# Changing an antibody Fv against a YggU family protein

The target was a YggU family protein from Candidatus Woesearchaeota.

Target sequence: MDAGKLSQEKQIRIIVKPNAKETKIIGIDEARNALRVDVAAPADKDKANKEVIKFFSRLLKKRVGIAHGLRSKEKILRVMD

Starting Fv, numbered sequentially along each chain: VH: QVQLQESGAEVMKPGASVKISCKATGYTFTSHSMEWVKQRPGHGLEWIGEIDPKKGTAYYNEKFKGKATFTADTSSNTAYMQLSSLTSEDSAVYYCAREGRGFAYWGQGTTLTVSS VL: DIELTQSPATLSVTPGDSVSLSCRASQSILDYLHWYQQKSHESPRLLIKYAKELASGIPSRFSGSGSGTDFTLSINSVETEDFGMYFCQQALESPLTFGGGTKLEIK

All structures and outcomes here were predicted by computation, and none was tested by experiment.

## 1. Heavy-chain P53H and R101K

Heavy-chain P53, in CDR-H2, grazed target K10. Heavy-chain R101, in CDR-H3, formed a salt bridge with target D81 but lay near the like charge of target R63. With histidine and lysine in their places, computed binding went down, and the starting design stayed. No reliable pose emerged, so the contacts offered no explanation.

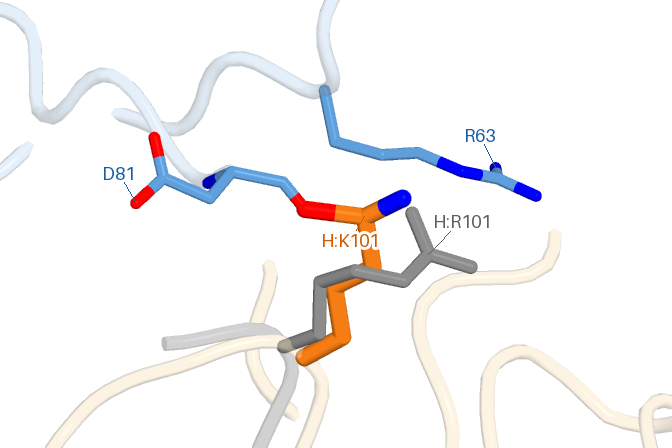
Heavy-chain R101K beside target R63 and D81, with the old side chain gray, the new one orange and target residues blue. Here and below, any dashes link polar atoms that lie close in one sampled model; the description keeps to bonds found in a majority of the models.

## 2. Heavy-chain Y59R and light-chain Y50A

This candidate replaced two tyrosines: heavy-chain Y59 in CDR-H2, which rested against target Q11, H68 and I76, and light-chain Y50 in CDR-L2, which lay against target R63. Computed binding fell sharply, and both changes were dropped. The Fv could not be placed with confidence, perhaps because it had lost one or both aromatic surfaces it needed for packing.

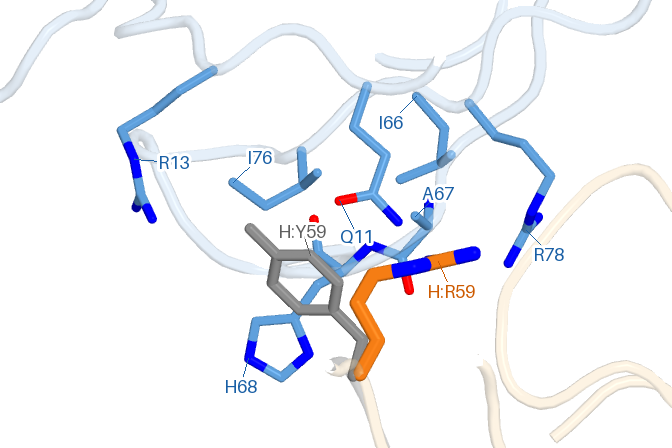
Heavy-chain Y59R, laid onto the earlier design's pose, with target Q11, H68, I76 and their neighbors.

## 3. Light-chain E93Y

Light-chain E93, in CDR-L3, touched only target L70. With tyrosine there, computed binding went up greatly, and this candidate became the best design so far.

The ring packed against target N49, I53, I66 and L70, and the tyrosine hydrogen-bonded to target D46 and K50. Elsewhere, heavy-chain T57 gained a hydrogen bond to target Q11, and light-chain L92 reached target K50. Tyrosine probably suited this spot between helix and strand because it could cover nonpolar side chains while offering a hydroxyl to the polar rim.

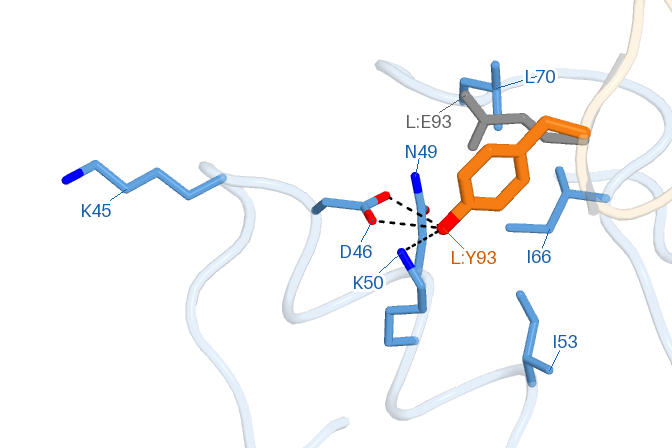
Light-chain E93Y among target D46, N49, K50, I53, I66 and L70.

## 4. Light-chain D31Q

In CDR-L1, light-chain D31 made a salt bridge with target R63. Glutamine sent computed binding far below that of the best design so far, and aspartate was retained. The candidate had no dependable pose. Glutamine can form hydrogen bonds but is longer and uncharged, which suggested that the charge pair mattered.

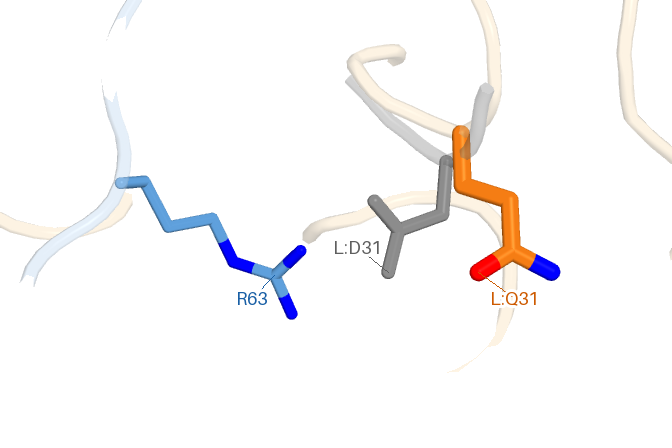
Light-chain D31Q next to target R63.

## 5. Light-chain D31G and L92R

Light-chain D31, the partner of target R63, became glycine. Arginine replaced light-chain L92, a CDR-L3 residue that contacted target K50 and I53 and shared a backbone hydrogen bond with target I66. Computed binding dropped steeply, and neither change was kept. The pose was uncertain; either the missing salt bridge or a new positive charge near target K50 could have been responsible.

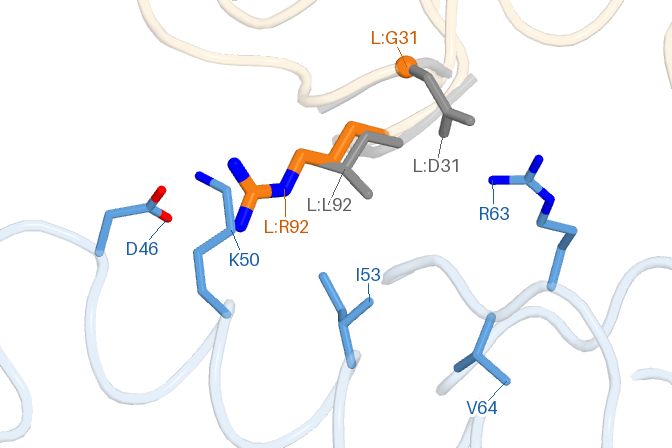
Light-chain L92R and D31G, overlaid on the earlier design's pose, with target D46, K50, I53, R63 and V64.

## 6. Light-chain L92I and S94G

Light-chain L92, lying against target K50 and I53, became isoleucine. Glycine replaced light-chain S94, which touched target A67 and hydrogen-bonded to target R78 and the backbones of I66 and A67. Computed binding went up, making this the best design so far.

Both positions kept their backbone hydrogen bonds to target I66, and the isoleucine still touched target I53. The serine's other contacts vanished, as did several light-chain contacts with target N49 and K50. However, target R78 gained salt bridges with heavy-chain E35 and E99 and packing from light-chain L96. Removing the serine may have let that arginine settle among the acids, although neither change was tested alone.

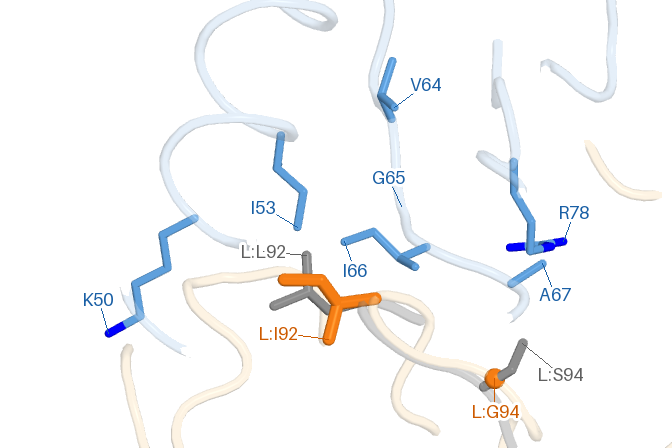
Light-chain L92I and S94G with target K50, I53, I66, A67 and R78.

## 7. Light-chain Y50F and G94L

Light-chain Y50, against target R63, lost its hydroxyl. Light-chain G94, whose only contact was the backbone bond to target I66, became leucine. The pair raised computed binding and was carried forward in the new best design so far.

The phenylalanine still lay against target R63, while the leucine kept the backbone bond and added packing with target A67 and R78. Heavy-chain Y59 also reached target A67, and light-chain S28 and L30 gained contacts with target K50 and K54, respectively. Fuller packing was a plausible cause, but the share of each change remained unknown.

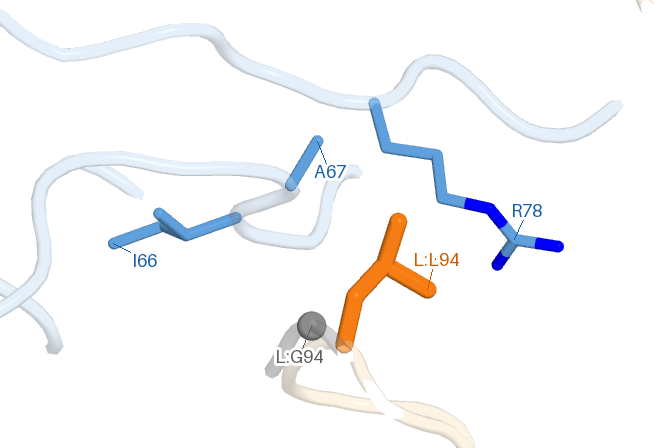
Light-chain G94L beside target I66, A67 and R78.

## 8. Heavy-chain D52T and light-chain D31N

Two salt-bridging aspartates became neutral: heavy-chain D52 in CDR-H2, paired with target K10, and light-chain D31, paired with target R63. A large fall in computed binding followed, and the candidate was set aside. No trustworthy pose was found. Polar side chains of similar size apparently could not replace the charge at one or both sites.

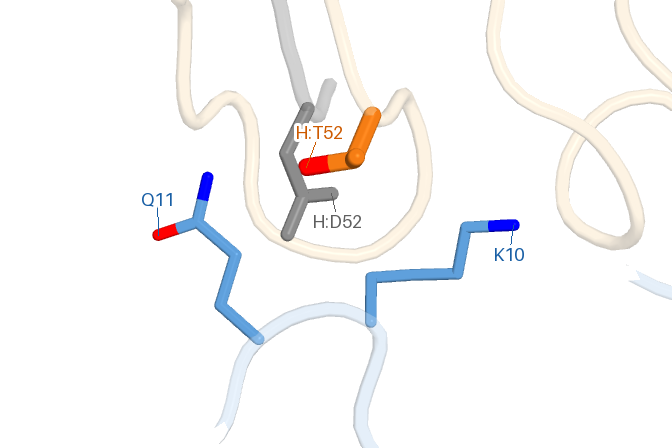
Heavy-chain D52T near target K10 and Q11.

## 9. Heavy-chain D52S and light-chain A91S

Serine replaced both heavy-chain D52, the partner of target K10, and light-chain A91, a CDR-L3 residue that brushed target R78 and M80. Computed binding went down heavily, leaving the best design so far in place.

Light-chain S91 remained as marginal as the alanine. Heavy-chain S52 hardly reached target K10, whose hydrogen bond to the heavy-chain backbone moved from T30 to S31. The lost salt bridge seemed the likelier cause, though it was not isolated.

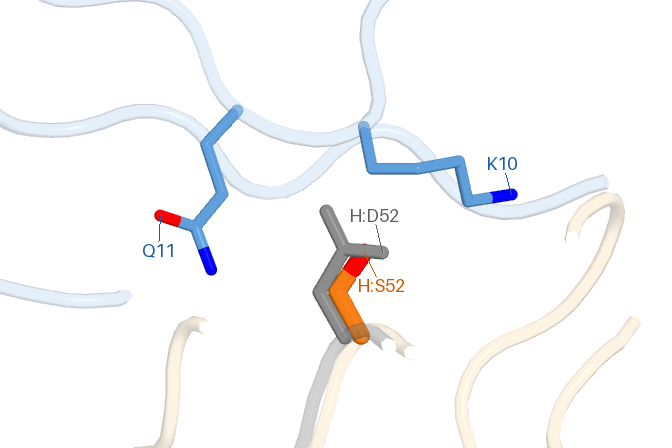
Heavy-chain D52S with target K10 and Q11.

## 10. Heavy-chain D52N and G100L

Heavy-chain D52, bridged to target K10, became asparagine, and heavy-chain G100, which skimmed target D81 from CDR-H3, became leucine. Computed binding came out far lower, and both changes were discarded.

The leucine packed against target D81, but the asparagine made little contact with target K10, which also lost its hydrogen bond to heavy-chain T30. Nonpolar contact with an acid was probably poor compensation for a salt bridge.

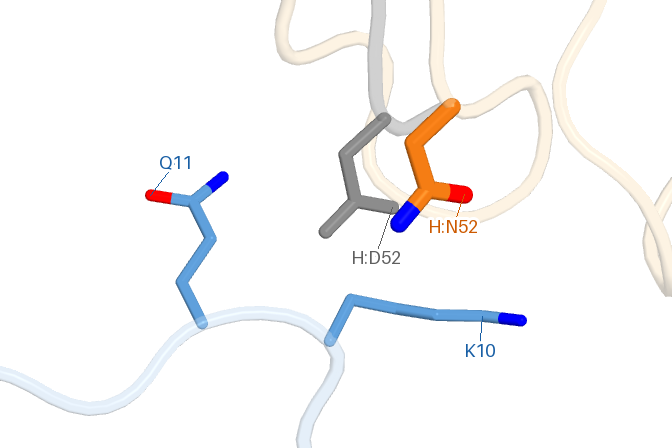
Heavy-chain D52N alongside target K10 and Q11.

## 11. Heavy-chain S33D and light-chain Y32R

Heavy-chain S33, in CDR-H1, scarcely met target K10. Light-chain Y32, in CDR-L1, lay against target I53, R63, V64 and M80 and hydrogen-bonded to the V64 backbone. Changing them to aspartate and arginine drove computed binding far down, so neither was adopted.

The pose could not be predicted reliably. Exchanging a well-packed ring for a positive charge beside target R63 was a plausible cause, although the new aspartate may have contributed.

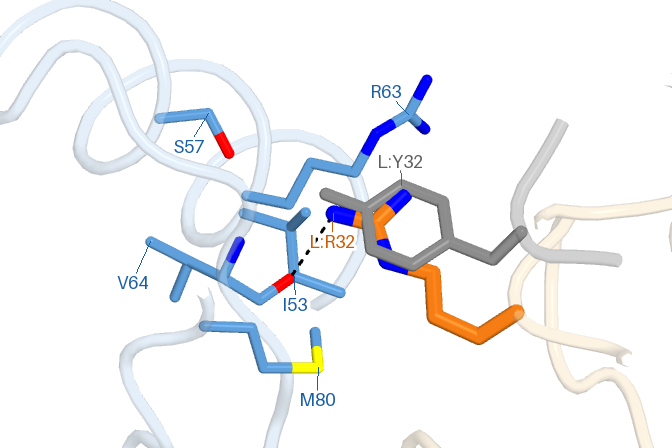
Light-chain Y32R among target I53, S57, R63, V64 and M80.

## 12. Heavy-chain T57H and light-chain L94W

Histidine replaced heavy-chain T57 in CDR-H2, by now only in slight contact with target Q11. Tryptophan replaced light-chain L94, which lay against target A67 and R78. Computed binding declined greatly, and the earlier residues stayed.

The histidine found no steady partner, while the tryptophan kept the leucine's contacts. Target R78 gained a hydrogen bond to the light-chain A91 backbone but lost its salt bridge with heavy-chain E35 and its packing with heavy-chain E50. The bulky ring may have displaced the arginine, though the histidine's role was unresolved.

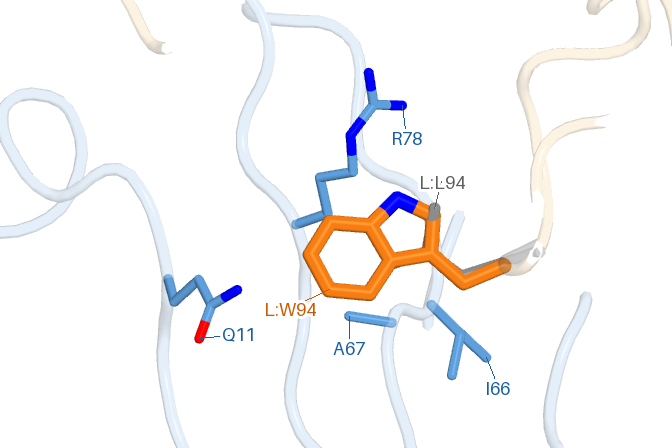
Light-chain L94W with target Q11, I66, A67 and R78.

## 13. Light-chain Y93V

In the best design so far, light-chain Y93 contacted target N49, I53, I66 and L70 and hydrogen-bonded to target K50. Valine lowered computed binding by a wide margin and was rejected.

It reached only target L70, and light-chain S28 and I92 lost their contacts with target K50. Valine thus resembled the original glutamate, suggesting that this site needed the ring's reach and perhaps its hydroxyl, beyond mere hydrophobicity.

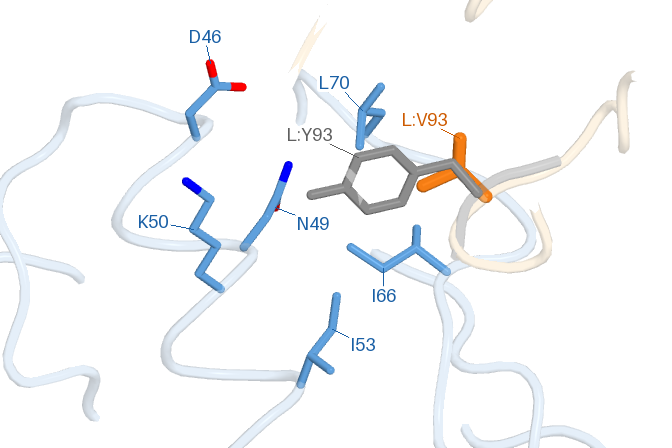
Light-chain Y93V amid target D46, N49, K50, I53, I66 and L70.

## 14. Heavy-chain E35D and G100Y

Heavy-chain E35 in CDR-H1, salt-bridged to target R78, was shortened to aspartate. Heavy-chain G100, just within reach of target D81, became tyrosine. Computed binding went down markedly, and the best design so far stood.

The tyrosine packed against target D81, but the aspartate barely reached target R78, which also lost packing with heavy-chain E50 and E99. The acid may have been too short, or the ring may have disturbed its neighbors.

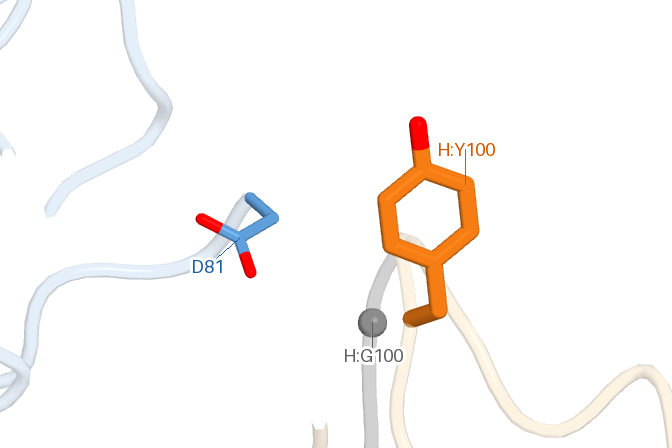
Heavy-chain G100Y next to target D81.

## 15. Heavy-chain S33E

Heavy-chain S33, in faint contact with target K10, became glutamate. The result was a steep drop in computed binding, and serine was kept.

The glutamate touched target K10, hydrogen-bonded to target Q11 and formed a salt bridge with target R78, gains that did not explain the outcome. Contacts with target A67, K50 and K54 disappeared elsewhere. Another acid near heavy-chain E35, E50 and E99 may have crowded the site and shifted the Fv.

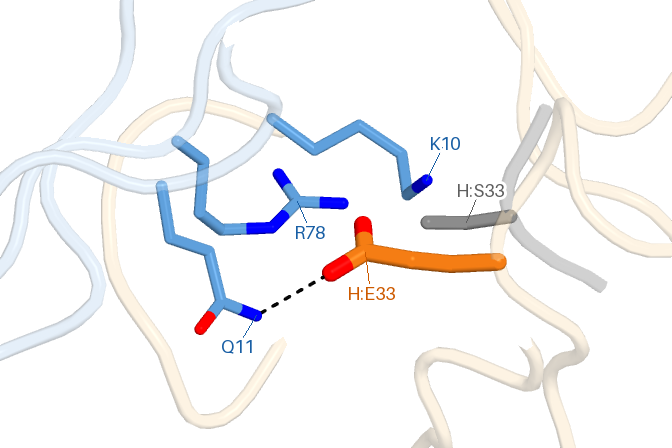
Heavy-chain S33E with target K10, Q11 and R78.

## 16. Heavy-chain D52N and light-chain L96F

Asparagine replaced heavy-chain D52 opposite target K10, and phenylalanine replaced light-chain L96, which pressed against target R78 from CDR-L3. Computed binding fell far, and the pair was not retained.

The phenylalanine still touched target R78, but the asparagine only grazed target K10. Heavy-chain T30 lost its hydrogen bond to that lysine, and heavy-chain K55 lost its salt bridge with target E9. Every candidate lacking heavy-chain D52 fared much worse, which pointed to its charge, although each carried a second change.

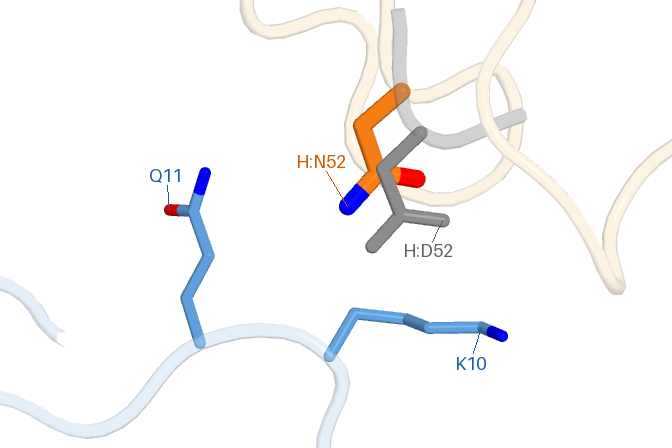
Heavy-chain D52N beside target K10 and Q11.

## The final design and what the target wanted

The best design overall was candidate 7, whose computed binding was far above that of the start. It carried light-chain Y50F, L92I, E93Y and S94L, with the heavy chain unchanged.

Final sequence: VH: QVQLQESGAEVMKPGASVKISCKATGYTFTSHSMEWVKQRPGHGLEWIGEIDPKKGTAYYNEKFKGKATFTADTSSNTAYMQLSSLTSEDSAVYYCAREGRGFAYWGQGTTLTVSS VL: DIELTQSPATLSVTPGDSVSLSCRASQSILDYLHWYQQKSHESPRLLIKFAKELASGIPSRFSGSGSGTDFTLSINSVETEDFGMYFCQQAIYLPLTFGGGTKLEIK

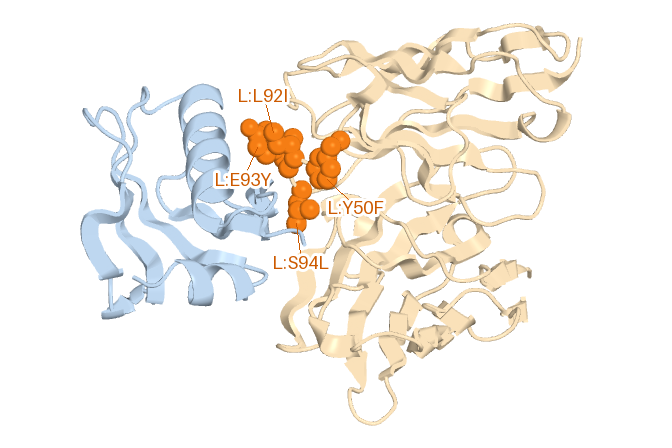
The whole final complex, with the target pale blue, the binder pale orange and side chains that differ from the start as orange spheres.

The predictions favored a CDR-L3 held against target I66 by backbone hydrogen bonds from light-chain positions 92 and 94. Between them, a tyrosine spanning the target's helix and strand gave the only gain traced to a single change. Medium aliphatic side chains suited both flanks, while aromatic rings at light-chain 32 and 50 packed against target R63.

They also favored acids facing the target's basic residues: light-chain D31 for R63, heavy-chain D52 for K10, and heavy-chain E35, E50 and E99 for R78. Of these acids, only light-chain D31 was tested alone. Heavy-chain Y59 added aromatic packing against target Q11, A67 and I76.

The predictions argued most directly against neutralizing light-chain D31, shrinking light-chain Y93 or adding glutamate at heavy-chain 33. Paired changes also suggested avoiding a neutral residue at heavy-chain 52, a shorter acid at heavy-chain 35, arginine in place of packing residues, and extra bulk at heavy-chain 100 or beside target R78. New contacts did not raise computed binding when established charge pairs were lost along the way.